Changing a nanobody against an Acinetobacter DUF2845 protein

The target is a DUF2845 domain-containing protein from Acinetobacter, possibly just one domain of it: MKKIIIMTCLYCLSYTGVWAKIPEHAFWNADRTLAVASEKKGKRTNLMLYIHRLSHLREIDISQVEGMNLGKLGLGRREYYDRIETTPIAWVQRNDGKFQVDIQTQVWKNGKRQTVKEYVVFDANGMVYWR

The starting binder is a 120-residue nanobody: QVQLQESGGGLVQAGGSLRLSCAASGRTSSSLIMAWFRQTPGKEREFVAAINWSPGNTLYADSVKGRLTISRGNAKNTVSLQMNVLKPDDTAVYYCAAGNNGYWDDYDYWGQGTQVTVSS

This is the structural model for those sequences.
């Protein structure tokens, strides 16, 4: 009679191979290989990059680009806002192997809404590049 | 702790060019950002352009893209605003601003302003 030895791999739980679900409100590129979605990180916005082939999520740190939009409105980072929303609005084709997404920041303050646009350049690892 | 002095304003015909300069003195940091704002009477101050001193990245308001260029000047802690194809709508007092903390939306120091007038 052969005994079956079941070995539990305790290190399997420490691997970083977790498959990610498609983000809610994903904004797809034209061939649906990539998507971005906004995620609140405190009072500010970040982007999540979904890589469909890998089922992976990457953070894209857009804090500087969102700050540039607020700066264009003449608003300080210490000012009170009723609401800030930064969302992707377009994928832009590039010839250098990097990705580009246009973003829009909307700010509600004192009953007024202001809208400004910028773009972010990044790679498949979520690394942000100055354009 | 940082003092700003603008220069180069004046009267110019529409379609013309003008170069503004701003010099920062005092205690500046390696994270220095310098900017231009403008204001017309009865309106809120409007962002024009900014540059971080290191590495020299720039930011522009959409209304001035392609016509106005911010750059680092020859002297330490000096920036220039090259203004081309000027329109009457560019008439304003232009203010230099600076911040030491590396944030594009945080300016603690302001100059006195220099008048730019664009005649039709």
């Amino acid at each position: 009679m052969k005994k079956i030895i079941i070995m539990t791999c305790l290190y399997c739980l420490s691997y970083t191979g977790v498959w990610a679900k498609i983000p809610e409100h994903a904004f797809w590129n034209a061939d649906r290989t990539l998507a971005v979605a906004s995620e609140k990180k405190g009072k500010r916005t970040n982007l999540m990059l979904y890589i469909h082939r890998l089922s992976h999520l990457r953070e894209i740190d857009i804090s500087q680009v969102e700050g540039m939009n607020l700066g264009k409105l003449g608003l300080g980072r210490r000012e009170y806002y009723d609401r800030i929303e930064t969302t992707p609005i377009a994928w832009v084709q590039r010839n250098d192997g990097k990705f580009q997404v246009d973003i829009q920041t909307q700010v509600w303050k004192n009953g007024k809404r202001q809208t400004v646009k910028e773009y972010v350049v990044f790679d498949a690892n979520g690394m942000v590049y100055w354009r | 702790q940082v003092q700003l002095q603008e220069s180069g304003g004046g009267l110019v015909q529409a379609g013309g060019s003008l170069r503004l300069s701003c010099a920062a003195s005092g205690r500046t940091s390696s994270s220095l950002i310098m900017a231009w704002f403008r204001q017309t009477p009865g309106k809120e101050r409007e962002f024009v352009a900014a540059i971080n001193w290191s590495p020299g990245n720039t930011l522009y308001a959409d209304s001035v893209k392609g016509r106005l260029t911010i750059s680092r000047g020859n002297a330490k802690n000096t920036v220039s605003l090259q203004m081309n194809v000027l329109k009457p709508d560019d008439t304003a007092v232009y203010y230099c601003a600076a911040g030491n903390n590396g944030y594009w939306d945080d300016y603690d120091y302001w100059g006195q302003g220099t008048q730019v007038t664009v005649s039709s």

The target site includes helical residues (Q64, V65, G67, M68, L70, G71, K72), strand residues (R44, E118, Y119) and loop residues (G74 to R78, Y129 to R131). Numbering is sequential along each chain, with no antibody scheme, and CDR2 and CDR3 are binding loops of the nanobody.

All structures and binding effects here are computed, and none is measured. Each round changes the reference, meaning the best design so far. The first reference is the starting binder, which cannot be placed reliably on the target.

Round 1. Is W104H, in CDR3, likely to make the binder stickier toward the target?

Result: No, likely less sticky. Histidine offers a smaller, more polar ring than tryptophan. Neither design has a dependable pose, so contacts cannot explain the loss, and W104 stays.

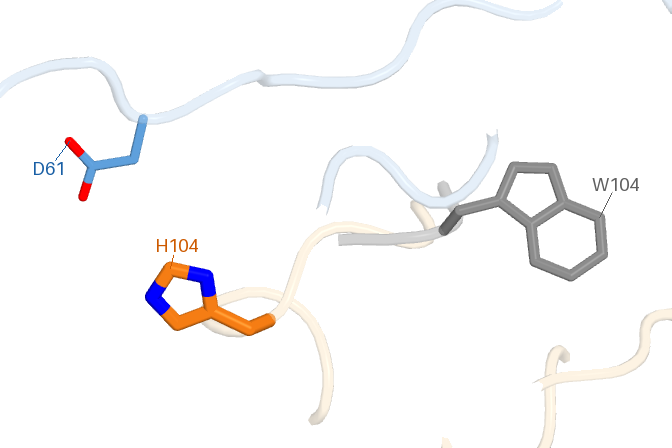
W104H near target D61, with the old binder laid onto the new pose, the old side chain gray, the new one orange and target residues blue. These views use one predicted model apiece and draw its polar contacts as dashes; some don't hold up in repeat predictions, and the text doesn't count them.

Round 2. Is D105Y, in CDR3, an upgrade?

Result: No, a predicted downgrade. A short acidic side chain gives way to a large neutral ring. Losing the charge may matter, but the binder's placement remains too uncertain to tell.

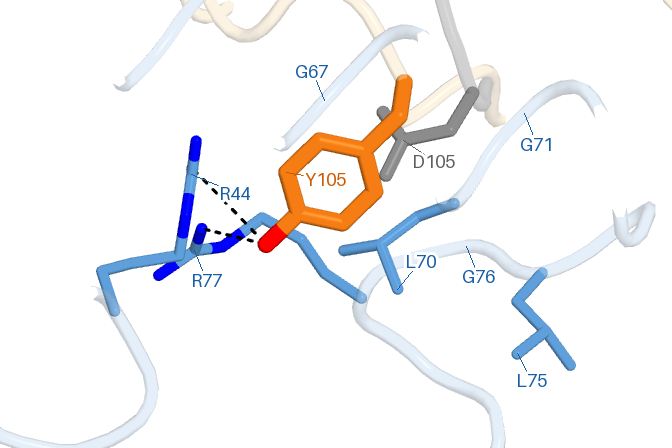
D105Y with target residues including R44, L70 and R77.

Round 3. Compare T58I, in CDR2, with the reference: which binds the target more tightly?

Result: The reference is predicted to. Isoleucine keeps threonine's branched shape but lacks its hydroxyl. With neither design docked convincingly, the cause is unknown.

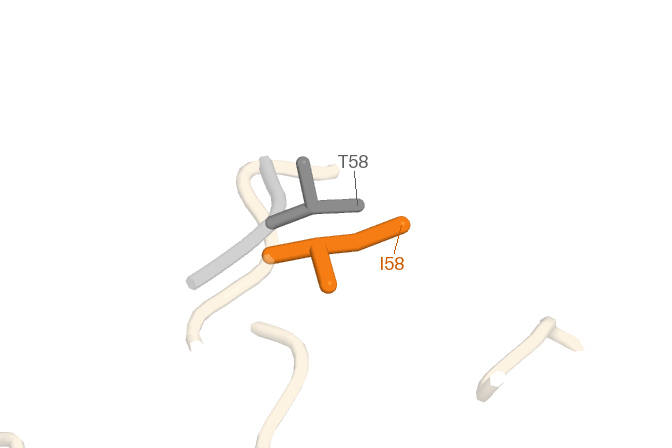
T58I, with no target residue close enough to be drawn.

Round 4. W104F, in CDR3: good idea or bad idea for binding?

Result: Bad idea; predicted binding drops. Phenylalanine is aromatic too, but is smaller and lacks tryptophan's hydrogen-bonding NH. Either difference could matter, and there is still no trustworthy pose to consult.

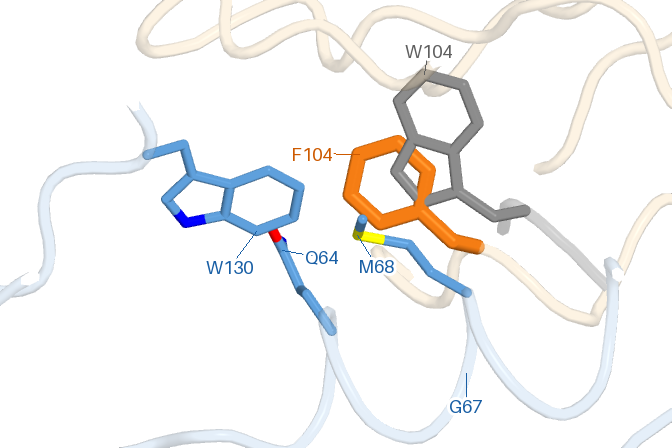
W104F with target Q64, G67, M68 and W130.

Round 5. Is D105Q, in CDR3, likely to make the binder stickier?

Result: No, likely less sticky. Glutamine adds length and stays polar but gives up the negative charge, as tyrosine did. The pose is still unresolved, so the reference remains the starting binder.

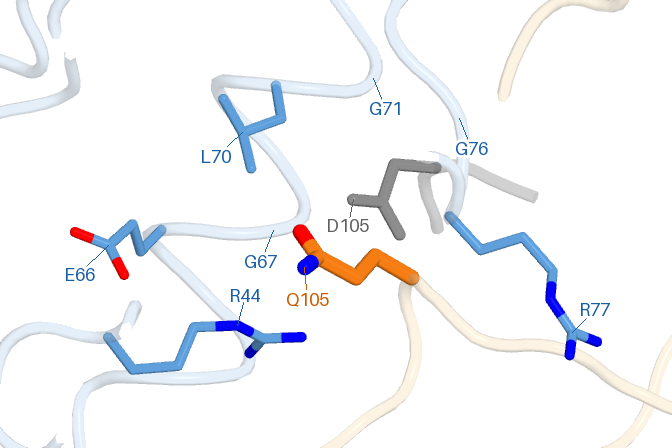
D105Q with target residues including R44, E66, L70 and R77.

Round 6. Is D105E, in CDR3, an upgrade?

Result: Yes, a predicted upgrade, and it becomes the reference. For the first time the binder settles into a credible pose. E105 forms salt bridges with target R44 and R78, rests against target L70, and makes a backbone-to-backbone hydrogen bond with target R77.

Glutamate has aspartate's charge and roughly glutamine's length. Since neither of those does as well, this arginine-rich patch seems to need charge and reach together.

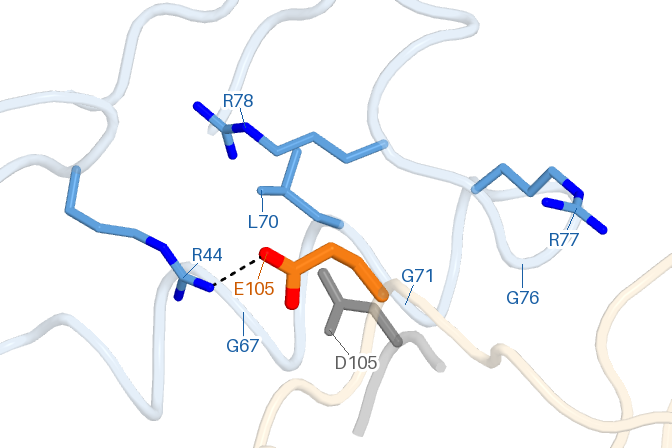
D105E with target residues including R44, L70, R77 and R78.

Round 7. Compare L59T, in CDR2, with the reference: which binds more tightly?

Result: The L59T variant is predicted to, and it is carried forward. L59 lay against target M68 and K72. Threonine keeps those contacts and adds hydrogen bonds to target K72 and E118, so a small hydroxyl-bearing residue appears to suit these charged neighbors better than leucine.

The pose also shifts, which may contribute. Binder Y103 moves from target R44 to R77. Binder E105 loses its backbone hydrogen bond and now lies against target G76 and R77, while binder F37 leaves G76.

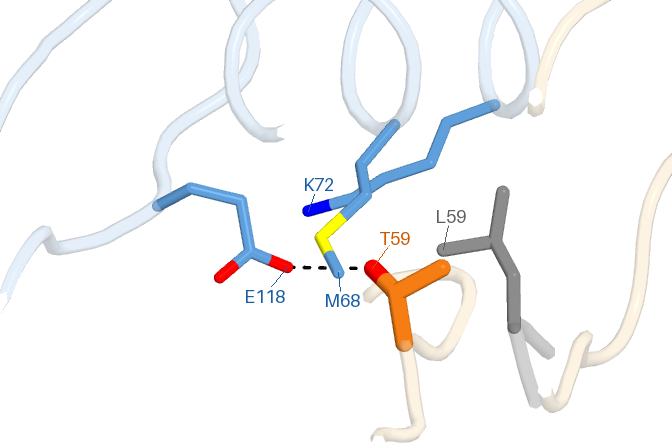
L59T with target M68, K72 and E118.

Round 8. G102D, in CDR3: good idea or bad idea for binding?

Result: Bad idea; predicted binding drops sharply. G102 only grazed target Q64, yet with aspartate the binder has no reliable placement. So light a contact hardly explains this. The loop may need glycine's flexibility, or may not tolerate extra bulk or charge here.

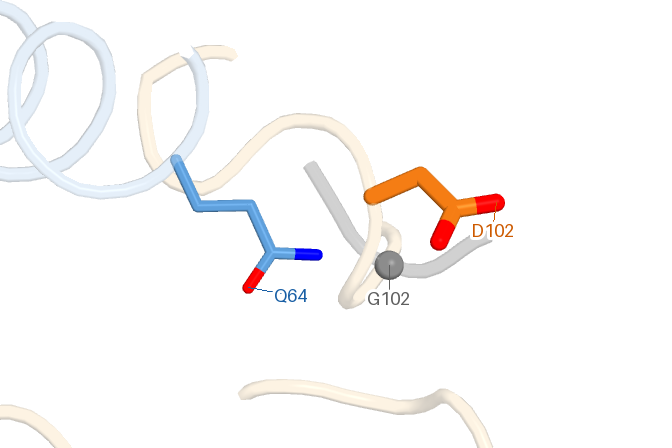
G102D with target Q64.

Round 9. Is W104L, in CDR3, likely to make the binder stickier?

Result: No, likely far less sticky. W104 lay along the target helix at Q64, G67 and M68 and hydrogen-bonded to Q64. With leucine, the pose becomes uncertain. Target G67 has no side chain, which probably leaves room for a broad, flat ring that leucine, histidine and phenylalanine cannot match.

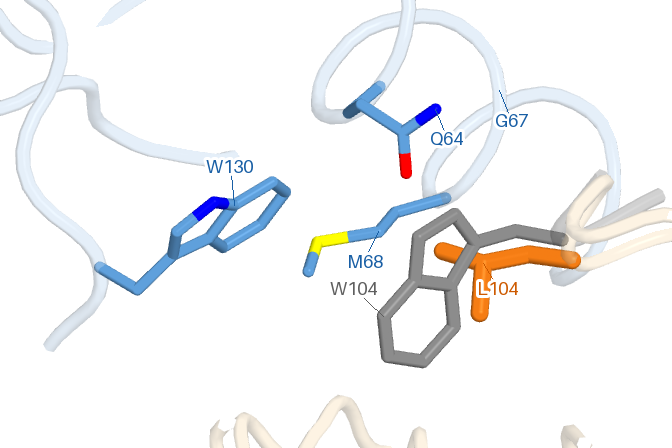
W104L with target Q64, G67, M68 and W130, the variant laid onto the earlier design's pose.

Round 10. Is N57L+E105K+D106M, spanning CDR2 and CDR3, an upgrade?

Result: No, a large predicted downgrade, with no convincing pose left. In the reference, N57 touches target W130 and hydrogen-bonds to the backbone of target R131. E105 pairs with target R44, and D106 hydrogen-bonds to the backbone of target R77. Leucine and methionine cannot make such side-chain bonds, and lysine brings positive charge toward arginines. Any of the three changes could be responsible.

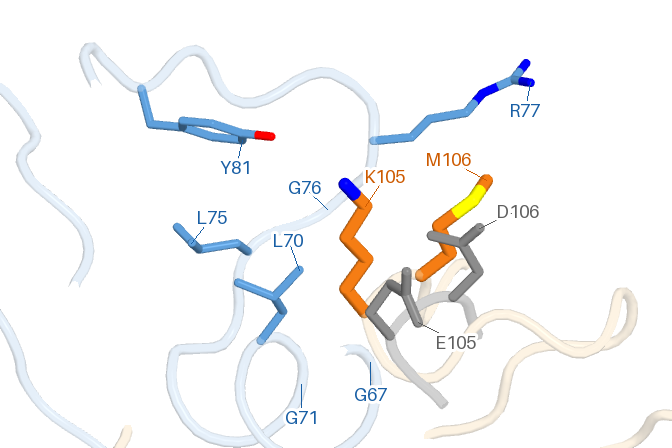
The E105K+D106M part of the change, with target residues including L70, L75, G76 and R77.

Round 11. Compare Y103D, in CDR3, with the reference: which binds more tightly?

Result: The reference, by a wide predicted margin. Y103 leaned on target R77. Aspartate might seem a natural partner for arginine, but the variant no longer docks reliably. Lost contact area or a further acid just ahead of binder E105 and D106 may be the cause; the contacts do not settle it.

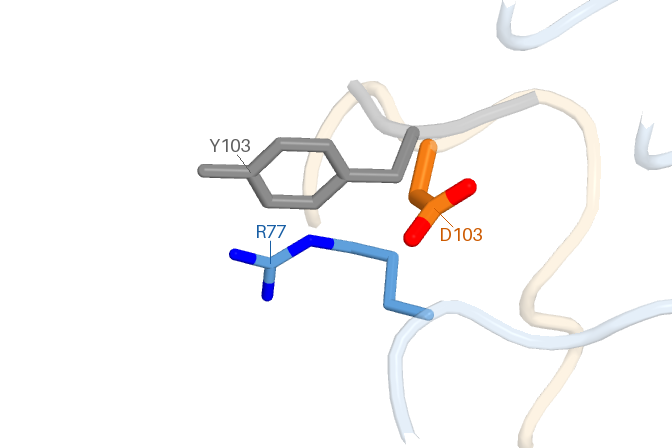
Y103D with target R77, the variant laid onto the earlier design's pose.

Round 12. E105R, in CDR3: good idea or bad idea for binding?

Result: Bad idea; predicted binding falls steeply and the pose is lost. E105 held a salt bridge to target R44 while touching target L70, G76 and R77. Arginine is long but has the opposite charge, so it is probably repelled. This single change shows that charge reversal here can be enough for a loss like that in round 10.

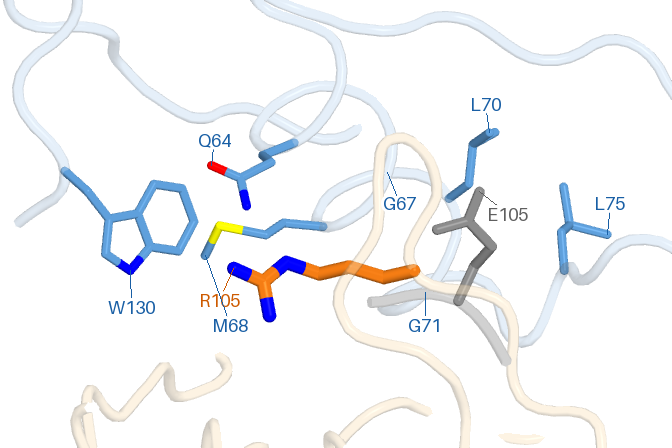
E105R with target residues including Q64, M68, L70 and L75.

Round 13. Is P55Y+N57W+W104Q, spanning CDR2 and CDR3, likely to make the binder stickier?

Result: No, likely much less sticky, and its placement is unclear. P55 brushed target W130, N57 contacted target W130 and R131, and W104 covered the target helix. Two bulky rings may crowd CDR2, while glutamine removes the ring from position 104. Earlier rounds make W104Q a suspect, but these effects cannot be separated.

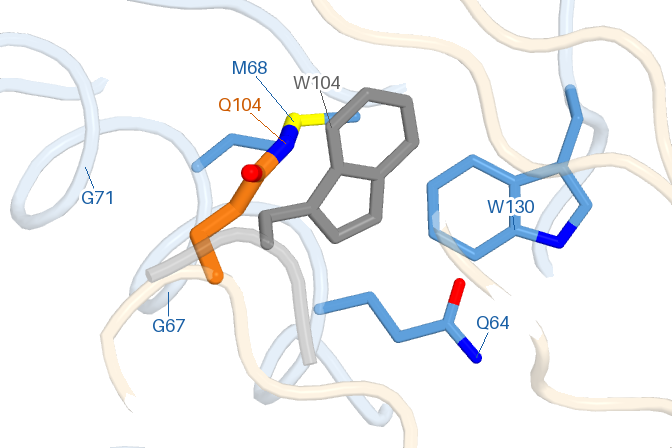
The W104Q part of the change, with target Q64, G67, M68, G71 and W130.

Round 14. Is N57R, in CDR2, an upgrade?

Result: Yes, a large predicted upgrade, and the new reference. Asparagine reached only target W130 and the R131 backbone. Arginine gives up that backbone bond but lies against target M68, Y119 and W130, forms a salt bridge with target E118, and hydrogen-bonds to the backbones of Y119 and W130. Its long stem and charged tip seem well matched to a spot that combines nonpolar surface, an acid and backbone oxygens.

Elsewhere, binder W104 trades target Q64 for W130, binder E105 gains target G67, and binder F47 leaves target G71.

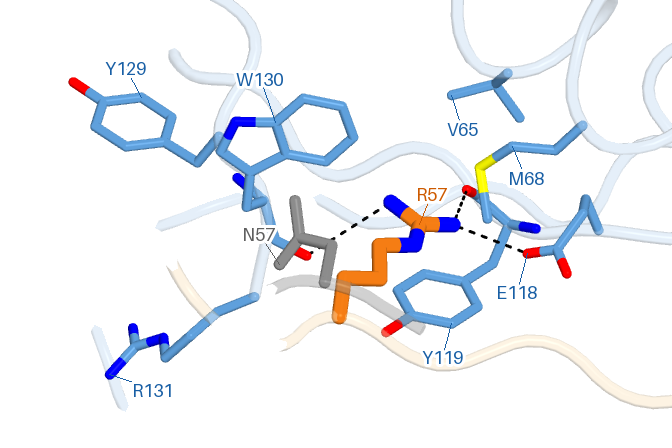
N57R with target residues including M68, E118, Y119, W130 and R131.

Round 15. Compare P55D+E105P+D106Y, spanning CDR2 and CDR3, with the reference: which binds more tightly?

Result: The reference is predicted to, by far. D55 still touches target W130, as proline did. P105 keeps only target G67, losing the R44 salt bridge and the contacts with L70, G76 and R77. Y106 lies along target L75, G76 and R77 but lacks aspartate's salt bridge and hydrogen bond to R77.

The pose shifts: binder W104 leaves target M68 and W130 for R44, and binder D108 pairs with target R77. Losing E105 is a plausible cause, though not an isolated one.

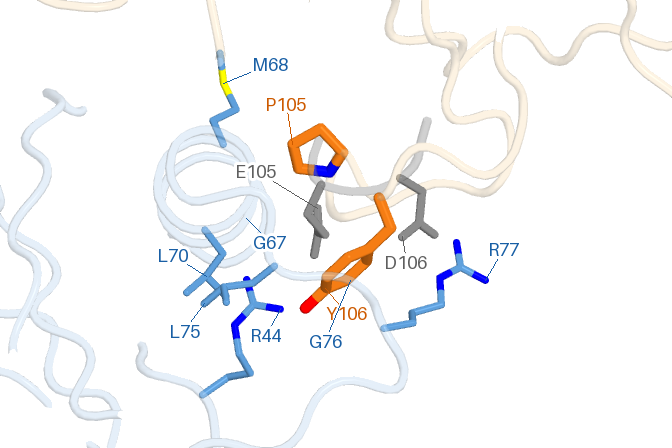
The E105P+D106Y part of the change, with target residues including R44, G67, L75, G76 and R77.

Round 16. D106Y alone, in CDR3: good idea or bad idea for binding?

Result: Neither, really. Predicted binding holds about steady, so the reference stays. Tyrosine still touches target R77 but gives up the salt bridge and backbone hydrogen bond. Binder Y103 loses target R77, and binder E105 loses G76 and R77. Binder W104 regains its hydrogen bond to target Q64 and its contact with G67, perhaps compensating.

Position 106 thus appears not to need an acid, and D106Y alone does not account for the previous round's loss.

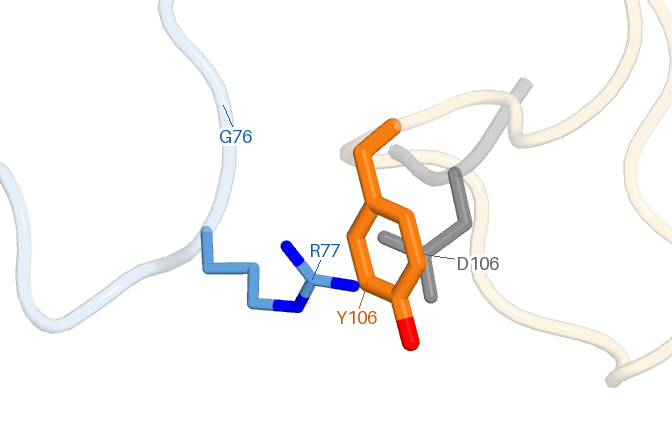
D106Y with target G76 and R77.

Round 17. Is G99N+Y103R+D106Y, all in CDR3, likely to make the binder stickier?

Result: Yes, likely stickier, and all three changes are kept. Position 99 has no lasting target contact before or after, and R103 has none where Y103 touched target R77. Y106 replaces aspartate's polar bonds to R77 by lying against target R77 and R78 and hydrogen-bonding to R78. As in round 16, binder W104 regains target Q64 and G67, while binder E105 loses G76 and R77.

Since D106Y alone was neutral, the gain seems to need one or both companions, perhaps through the loop's shape. It also suggests that Y103D suffered from more than the loss of a ring.

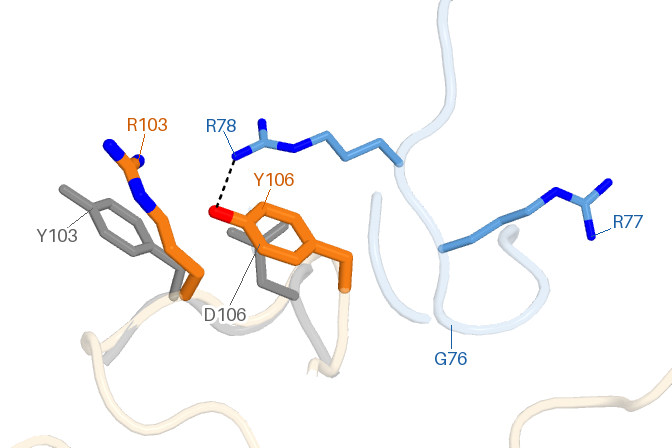
The D106Y+Y103R part of the change, with target G76, R77 and R78.

The best design overall is this last one, N57R+L59T+G99N+Y103R+E105+Y106 in its changed positions, the final two coming from D105E and D106Y. It has a confidently modelled interface and is predicted to bind far better than the start: QVQLQESGGGLVQAGGSLRLSCAASGRTSSSLIMAWFRQTPGKEREFVAAINWSPGRTTYADSVKGRLTISRGNAKNTVSLQMNVLKPDDTAVYYCAANNNGRWEYYDYWGQGTQVTVSS

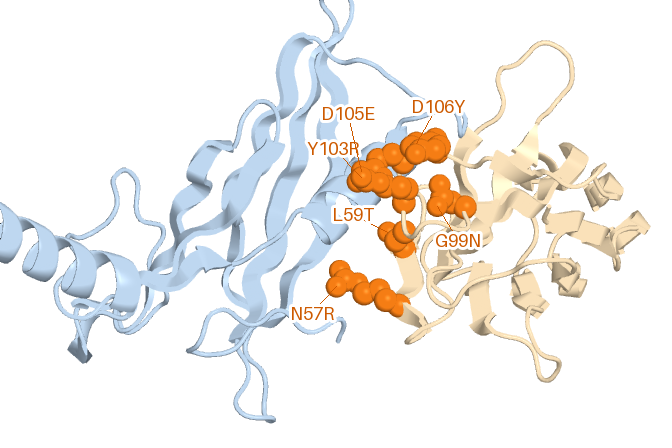
The whole final complex, with the target pale blue, the binder pale orange and side chains that differ from the start as orange spheres.

What does this target want from a binder? In CDR2, the predictions favor a long, positive side chain at 57, where arginine reaches target E118 and lies against M68, Y119 and W130. At 59 they favor a small hydrogen-bonding residue, threonine, for target K72 and E118. Binder P55 adds contacts with target W130 and R131.

In CDR3, they favor tryptophan at 104, against target Q64, G67, M68 and W130, and glutamate at 105, reaching target R44. Position 106 accepts aspartate or tyrosine beside target R77, with tyrosine favored in the company of binder N99 and R103.

Other binder residues complete the modelled interface, though no round tests them. Framework F37, E44, R45 and W110 meet target L75 and G76, framework F47 rests on target K72, and the backbone of binder Y107 hydrogen-bonds to that of target G76.

The predictions argue against smaller side chains at 104, a shorter, neutral or positive residue at 105, and aspartate at 102 or 103. They also give no support to isoleucine at 58, although that was tried only before the binder had a dependable pose.